The target is the enamine deaminase RidA from Bacteroidota.

Target sequence: MEKRVINPWQWQATSAYMQAVEVKQPTATLYCAGQAAIDANGVPSTGDMRAQLRQVLSNVEQVVMAAGYQCRDIVQLRLYTTDTAALFGPEGCFDVFTDWVAVHQIQAAATMVEINFLAYEGLQVEVDAVAVR

Starting minibinder sequence: MIIVIAEKDRLYLISDDGVREFTRLADLVNVIWSEYPDDDMVLEADGEERRFRPGELEEALAALARLYYALRQ

Folding the sequences together gives this model.
């Protein structure tokens, strides 16, 4: 398997994503369901955006590892939020995401969008992932 | 060997090259991956000390992140 990062420009470097990731001849591909801030017993979080994002990333990590992959195998991430100010604003918690990407050496293409509603009342953020090996 | 000290407002990396101060976790983490990927790591936070061997770096950095966020609560 060969993986190649493509960045025609560099302005995105501090946002913890790649403009493209090309994968040639993977042996396996893992498509992860979107993870929300729901614990192992199926109970939705009542925490703030920071607590919810930590739970979401922990859930992504657990799914990836349960499948026998490593987080560094992730090549695509999509982040959905109900409150971009709580995530990206001056008092926001986007550092939780960028730190997580750095810790795990993830090189992934990404989409980050605001939406009106997640599946459970009070949930503010969701992340899905695609991993390859 | 490197020593990483996590405090509420600051992070320190101590190595044979001296002491470096960081305010952003990702900056420290990127430096460690780039410059010290095969070093033993001692993590000090909140009066406690943990030791990690070469090859345990991702685990060590995940532990650092958890402690860093706990200190900022």
């Amino acid at each position: 398997m060969e993986k190649r990062v493509i960045n025609p420009w560099q302005w995105q470097a501090t946002s913890a994503y790649m403009q493209a990731v090309e994968v040639k001849q993977p042996t396996a591909t893992l498509y992860c369901a979107g993870q929300a801030a729901i614990d192992a017993n199926g109970v939705p979080s009542t925490g703030d955006m920071r607590a919810q994002l930590r739970q979401v990333l922990s859930n992504v990590e657990q799914v990836v590892m349960a499948a026998g992959y490593q987080c560094r195998d992730i090549v695509q991430l999509r982040l959905y939020t109900t409150d971009t100010a709580a995530l990206f604003g001056p008092e926001g918690c986007f550092d939780v995401f960028t730190d997580w990407v750095a810790v795990h050496q993830i090189q992934a293409a990404a989409t980050m969008v605001e939406i009106n509603f997640l599946a459970y009342e009070g949930l503010q953020v969701e992340v899905d992932a695609v991993a390859v090996r | 060997m490197i020593i990483v000290i996590a405090e509420k407002d600051r992070l320190y990396l101590i190595s044979d090259d001296g002491v470096r101060e960081f305010t952003r976790l990702a900056d420290l983490v990127n430096v460690i991956w780039s410059e010290y990927p095969d070093d033993d790591m001692v993590l000090e936070a909140d009066g406690e000390e943990r030791r990690f061997r070469p090859g345990e770096l991702e685990e060590a950095l995940a532990a650092l992140a958890r402690l860093y966020y706990a200190l900022r609560q």

Every structure here is computed, and every effect on binding comes from a calculated interface score rather than an experiment.

The first mutant carries the binder swaps W33M and Q73E, and it ranks lower than the starting design. W33, in the binder's first helix, hydrogen-bonds to the backbone of target A102 and V103 and rests against target Q105, while binder Q73 has no stable partner. The mutant cannot be placed reliably on the target. Methionine lacks tryptophan's broad ring and NH donor, a plausible cause, although the two swaps are not tested separately. The starting sequence remains the working design.

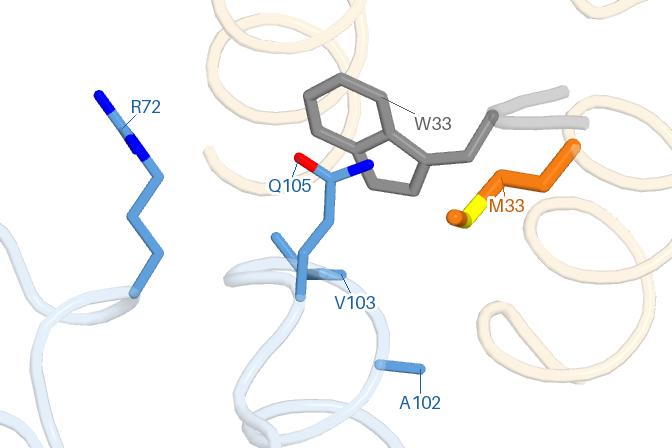
W33M beside target A102, V103 and Q105, with the old side chain in gray, the new one in orange and target residues in blue. The close-ups each come from a single predicted structure, whose polar contacts are dashed; the discussion ignores those that don't recur across predictions.

With V29F, E58D, A62T and Y69F, predicted affinity falls. In the working design, binder V29 lies against target A102 and V103, and binder A62 grazes that same valine. Binder E58 forms a salt bridge with target R72 and a hydrogen bond with target H104. Binder Y69 leans on target R54, V96 and D99, hydrogen-bonding to the last. The mutant's position is uncertain, but shortening the acid and removing the tyrosine hydroxyl could each cost polar contacts.

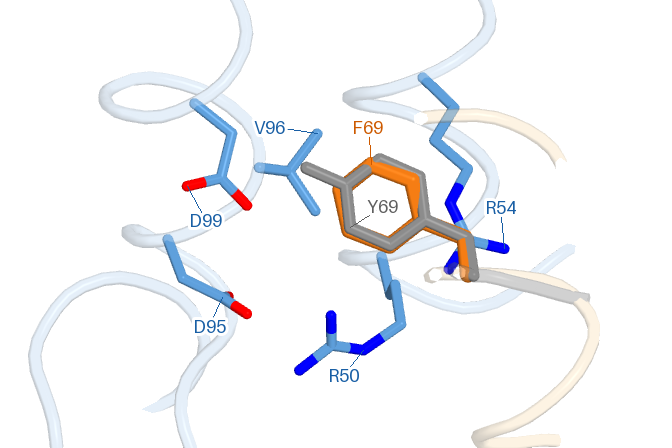
Y69F, overlaid on the earlier design's pose, near target R54, V96 and D99.

The binder pair L25R and R72Q is inferior by the score. L25, in the first helix, sits against target D99, whereas the binder's own R72 makes no lasting contact. An arginine beside an aspartate may look attractive, yet no dependable complex emerges. Perhaps this position suits a compact nonpolar side chain better than a long charged one.

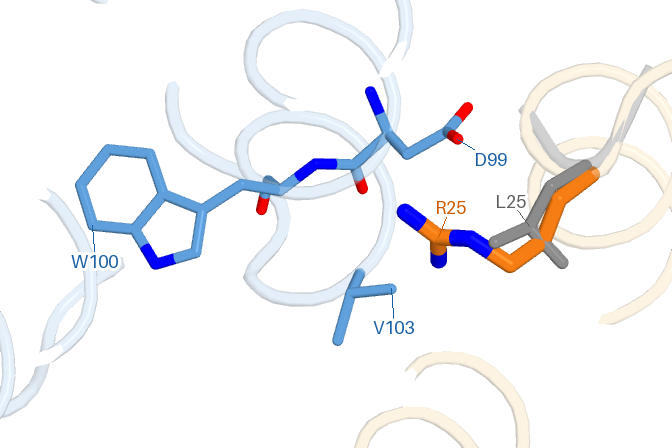
L25R, superimposed on the earlier pose, with target D99, W100 and V103.

Swapping in A26Y and E58S makes the modelled interface deteriorate. Binder A26 has a backbone hydrogen bond to target D99, and binder E58 reaches from the second helix to target R72 and H104. Serine has neither the charge nor the reach of glutamate, and tyrosine may crowd the close approach at position 26. Both explanations are inferences, since the mutant's placement is unresolved.

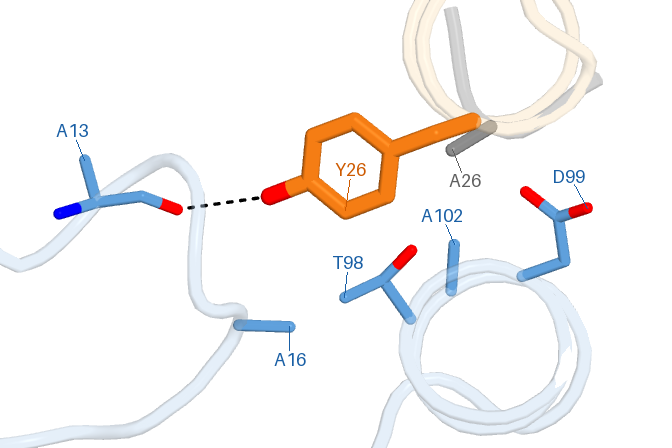
A26Y among target residues including T98, D99 and A102.

The mutant with R10A and A62V ranks higher and becomes the working design. Binder position 10, on a strand, has no steady target contact with either side chain. At binder position 62, alanine only brushes target V103, while valine brushes H104 as well. A little more nonpolar bulk may fill space at the interface, but such light contacts cannot establish which swap is responsible.

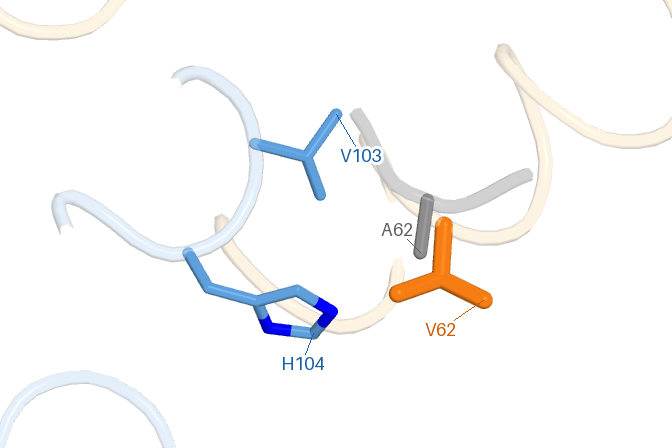
A62V next to target V103 and H104.

Next come V29Y, W33Y, E58M and Q73S, and predicted affinity falls sharply. Binder Q73 only skims target R54, but the other three residues together cover target A102 through Q105 and target R72. Methionine cannot form the salt bridge, and the tyrosines would add bulk at position 29 and shift the donor at position 33. With no trustworthy model of the complex, the loss cannot be divided among them.

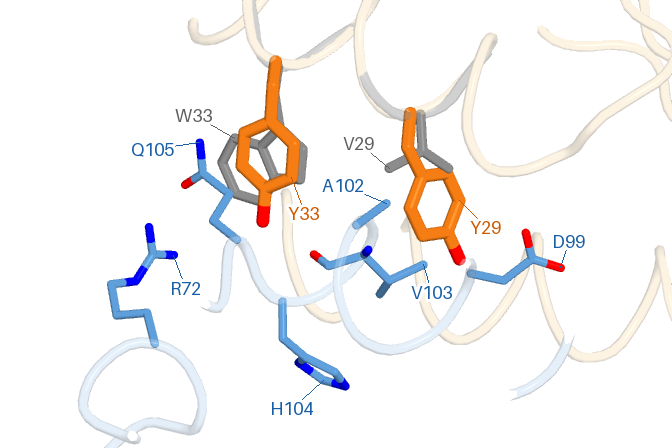
W33Y and V29Y, laid over the earlier pose, facing target A102, V103 and Q105.

Combining V29A, V31E, W33N and E58T gives a mutant that is far inferior by the score. Binder V31 has no regular target partner, while the other swaps all shrink side chains that meet target A102 through Q105. The new contacts are undetermined. Asparagine and threonine can form hydrogen bonds, but they may be too short to reach the partners of tryptophan and glutamate.

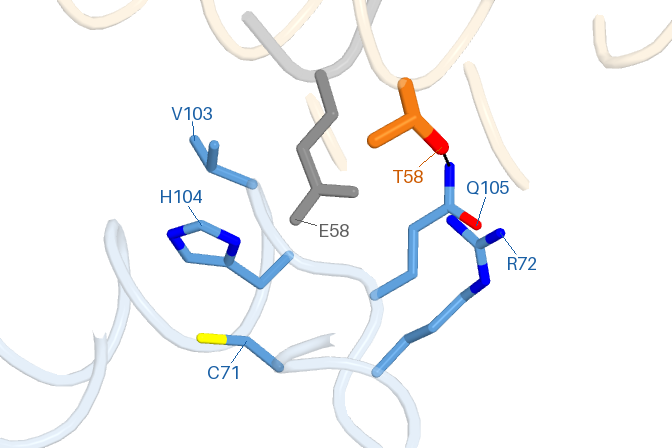
E58T with target R72, H104 and their neighbours.

Under W33F and Y69W, the modelled interface deteriorates greatly. Both positions stay aromatic, yet the binder no longer finds a well-defined seat. Phenylalanine has no donor for the backbone of target A102 and V103, and tryptophan replaces the hydroxyl-bearing ring beside target D99 with a larger one. The polar groups and exact shapes of these rings may therefore matter, beyond their being aromatic.

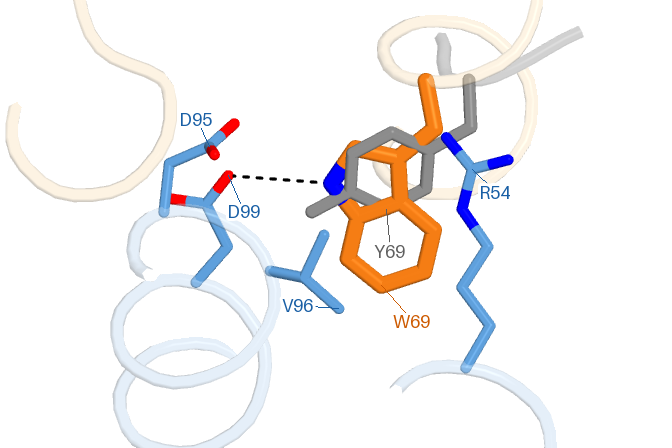
Y69W beside target R54, D95, V96 and D99.

A mutant bearing V29A, S34E, M41F and A60Q ranks lower. Of these binder residues, only V29 consistently touches the target, at A102 and V103. Trimming it could loosen that packing, but the other swaps could equally act through the binder's fold or charge. No reliable arrangement is predicted, so the cause stays open.

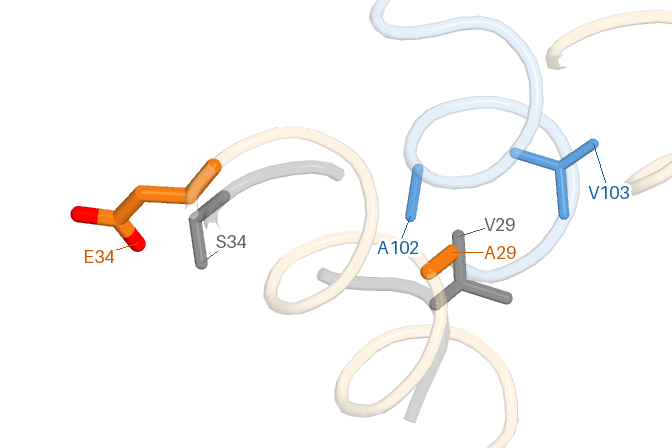
V29A and S34E, shown with target A102 and V103.

W33R together with E35R makes predicted affinity fall steeply. Binder E35 has no stable contact to lose, whereas W33 engages target A102, V103 and Q105. Arginine can donate hydrogen bonds but lacks the broad nonpolar face of tryptophan, and its charge may be unwelcome near target R72. The mutant's placement is too uncertain to confirm this.

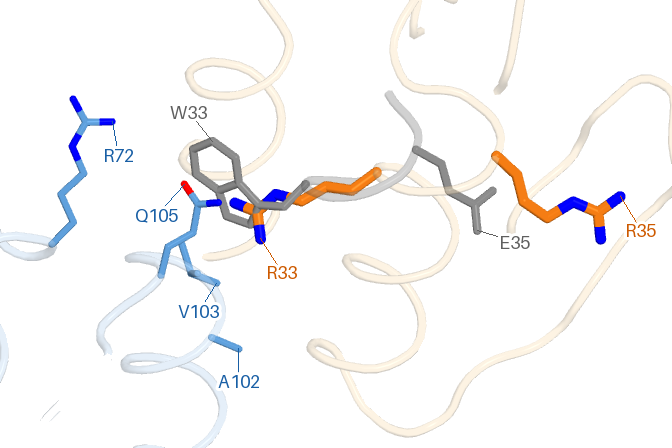
W33R and E35R, with target R72, A102, V103 and Q105.

The swaps L25F and Q73N prove inferior by the score. Beforehand, binder L25 rests on target D99 and binder Q73 grazes target R54; afterwards, no clear docking remains. Both arginine and phenylalanine at position 25 have now appeared in lower-ranking mutants. This hints that leucine's size and shape suit the site, though each replacement came with a second swap.

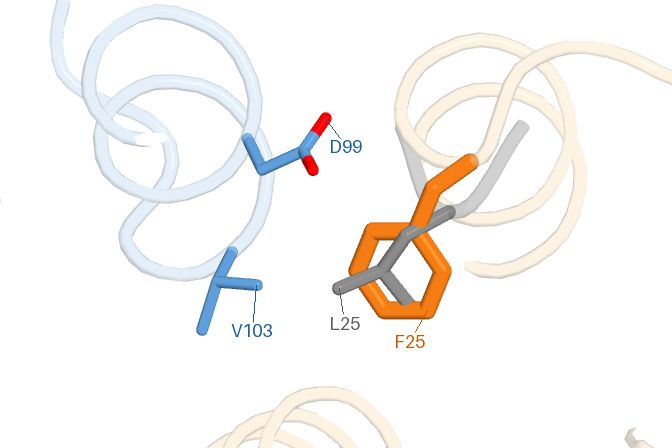
L25F near target D99 and V103.

With W33R, S34E, E59P and A60Q, the design ranks much lower. Only W33 among these binder residues holds the target steadily, so its lost packing and hydrogen bonds are again suspect. Proline adds another hazard, because it lacks a backbone NH and may distort the second helix. Either could explain why the mutant has no settled position.

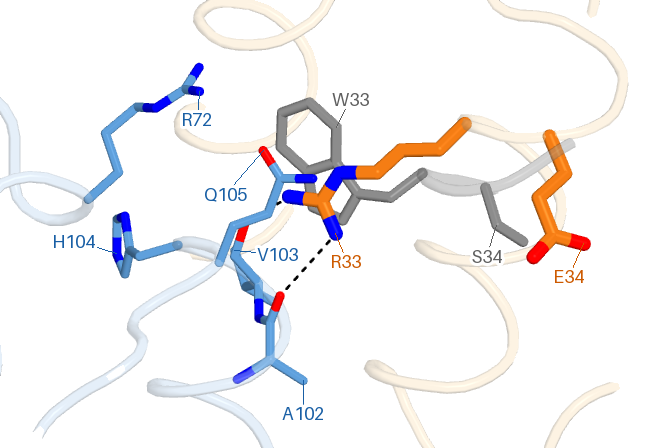
W33R and S34E, with target R72 and the stretch from A102 to Q105.

D9E, V29A, V42I and L67E are made together, and the modelled interface improves, so all four carry forward. Binder A29 still lies against target A102 and V103, and the other three positions have no steady contact before or after. Elsewhere, binder R24 gains a salt bridge with target D99, and binder L25 gains packing against target V103. The smaller residue may let the first helix settle differently, but V29A also appeared in two losing mutants. Alanine is evidently tolerated here, without being shown to cause the gain.

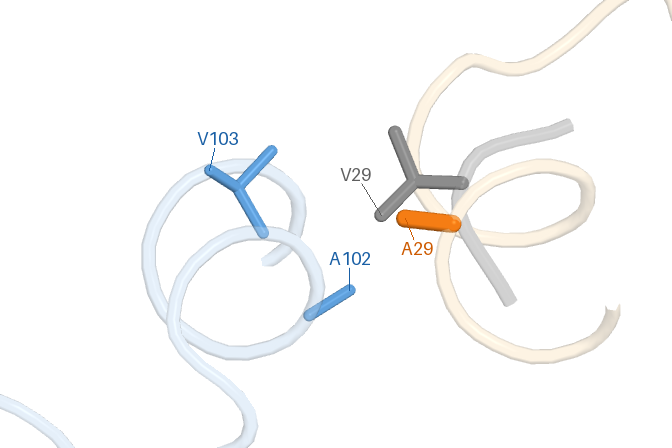
V29A facing target A102 and V103.

For R24E with L61Y, predicted affinity falls a long way. The first swap reverses the charge that pairs with target D99, probably turning attraction into repulsion. The second puts a larger, more polar ring where binder L61 meets target V103. Both are reasonable causes, and the poorly defined complex does not distinguish them.

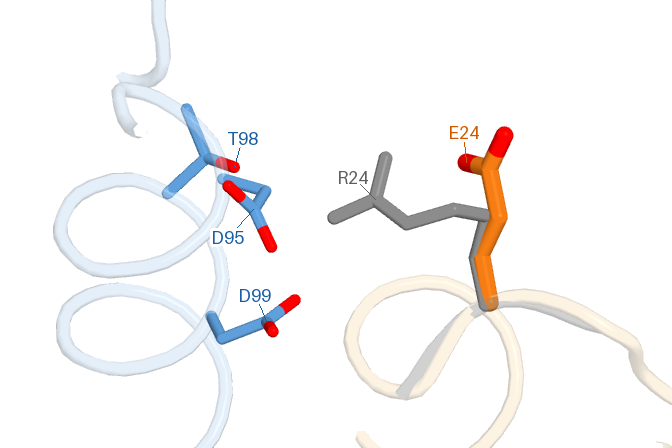
R24E, placed on the earlier pose, near target D95, T98 and D99.

The mutant containing N30R and D66 in place of R66 (R66D) is superior by the score and takes over as the working design. Binder position 30 only skims target A102, whether asparagine or arginine. Binder R66 had no stable partner, but D66 forms a salt bridge with target R54. Replacing a like charge with an opposite one is a natural explanation, although a contribution from N30R cannot be excluded.

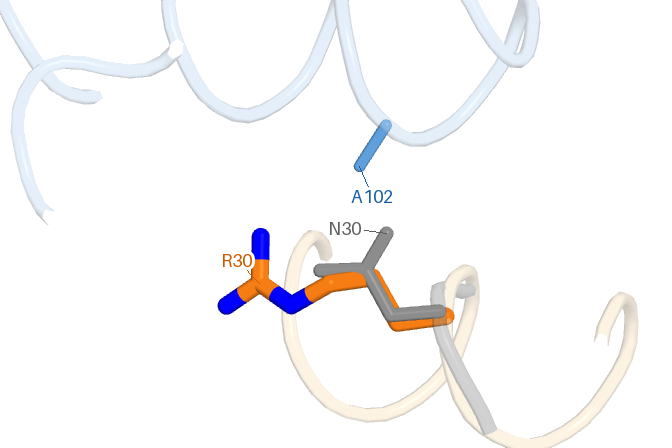
N30R alongside target A102.

After L25G, A26L, D66S and Y68F, the modelled interface deteriorates severely. In the working design, binder L25 contacts target D99 and V103, A26 both touches and hydrogen-bonds to that aspartate, and Y68 brushes it. Glycine removes a packing side chain and tends to weaken helices, leucine may crowd position 26, and serine gives up the charge facing target R54. The mutant cannot be positioned with confidence, and several of these effects may combine.

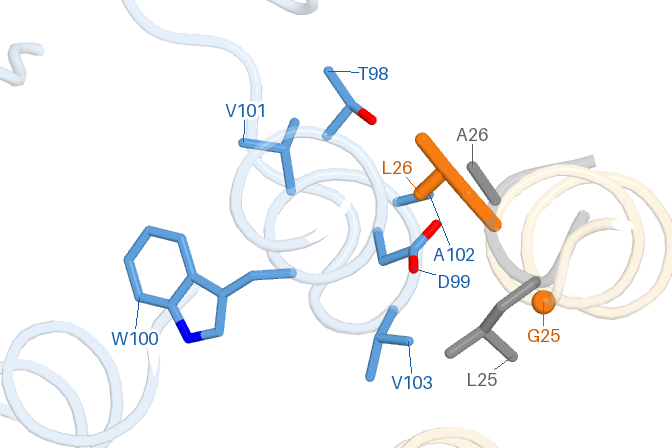
A26L and L25G, overlaid on the earlier pose, along target T98 to V103.

Predicted affinity rises with the binder swaps P54R and Y68W, and both are kept. Binder position 54 is in a loop with no steady target contact either way, and W68 loses the faint touch that tyrosine made with target D99. Packing also disappears between binder L25 and target V103, and between binder A26 and target D99. The contacts do not explain this gain.

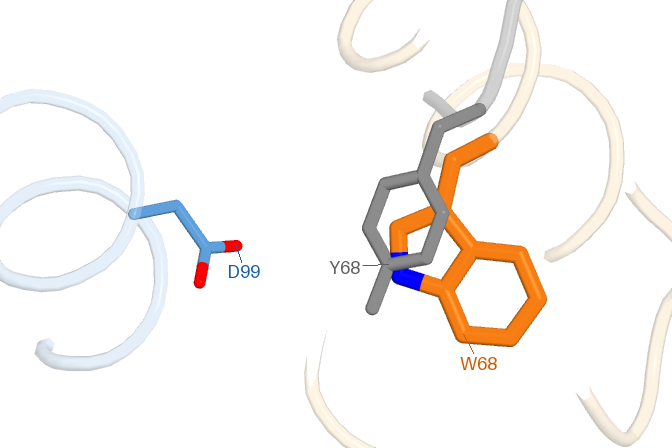
Y68W, shown with target D99.

Adding L57M and A65R yields a mutant that ranks higher and becomes the working design. Both sit in the binder's second helix, and neither position had a regular partner. M57 still has none, while R65 lightly reaches target E61, W100 and H104. Binder W33 picks up a hydrogen bond to the backbone of target A102, a contact also seen at the start, and binder Y69 stops packing against target V96 and D99. A positive charge near target E61 may help, but the contact is faint and the swap is not isolated.

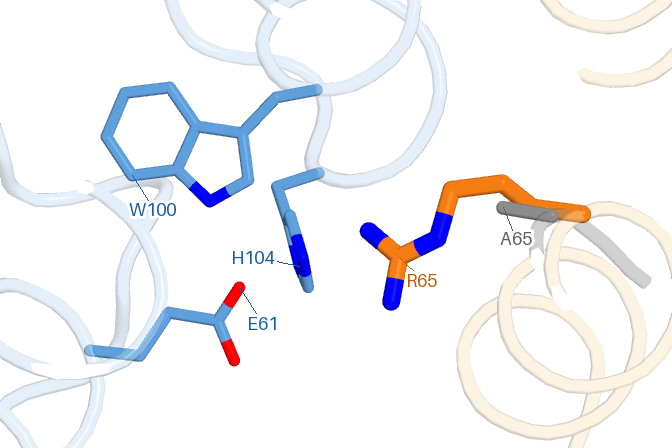
A65R with target E61, W100 and H104.

The pair M1G and D40E is far inferior by the score and is not kept. Both are binder loop positions without steady target contacts, yet the mutant has no reliable placement. The contacts offer no explanation, which is a reason for caution in blaming other losses on particular interface residues.

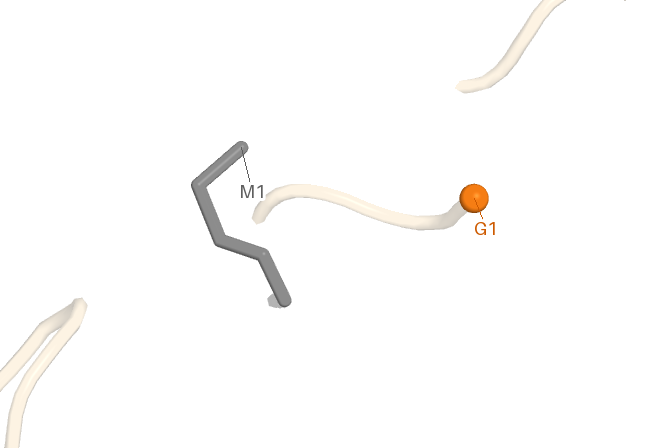
M1G, superimposed on the earlier pose, with no target residue close enough to draw.

The best design overall is therefore the working design reached with L57M and A65R. It carries D9E, R10A, V29A, N30R, V42I, P54R, L57M, A62V, A65R, R66D, L67E and Y68W. It ranks far higher than the start, and its interface is predicted with confidence.

Final sequence: MIIVIAEKEALYLISDDGVREFTRLADLARVIWSEYPDDDMILEADGEERRFRRGEMEEALVALRDEWYALRQ

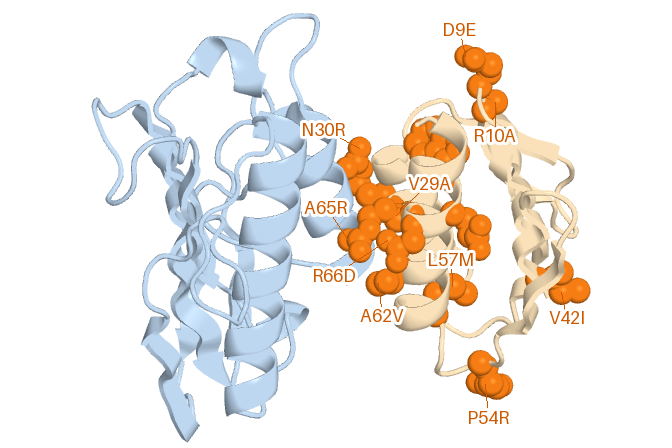
The whole final complex, with the target in pale blue, the binder in pale orange and side chains that differ from the start as orange spheres.

Against this target, the predictions favor two binder helices meeting the target helix that bears D99, A102, V103 and H104. On the binder's first helix, they favor leucine at 25 against target D99, and a small residue at 26 that touches target T98 and keeps the backbone hydrogen bond to D99. Position 29 suits a small nonpolar side chain against target A102 and V103. Position 33 suits tryptophan, which hydrogen-bonds to the backbone of those residues and rests on target Q105.

On the second helix, the predictions favor glutamate at 58 for target R72 and H104, leucine at 61 for target V103, and tyrosine at 69 to lie against target R54 and hydrogen-bond to target D99. Complementary charges at binder positions 24, 65 and 66 may help, though none is among the firm contacts of the final model.

The predictions disfavor replacing binder L25, W33, E58 or Y69, putting bulky side chains at 26, 29 or 61, and placing an acid at 24 near target D99. Every mutant combined several swaps, so each of these preferences is an inference from grouped changes.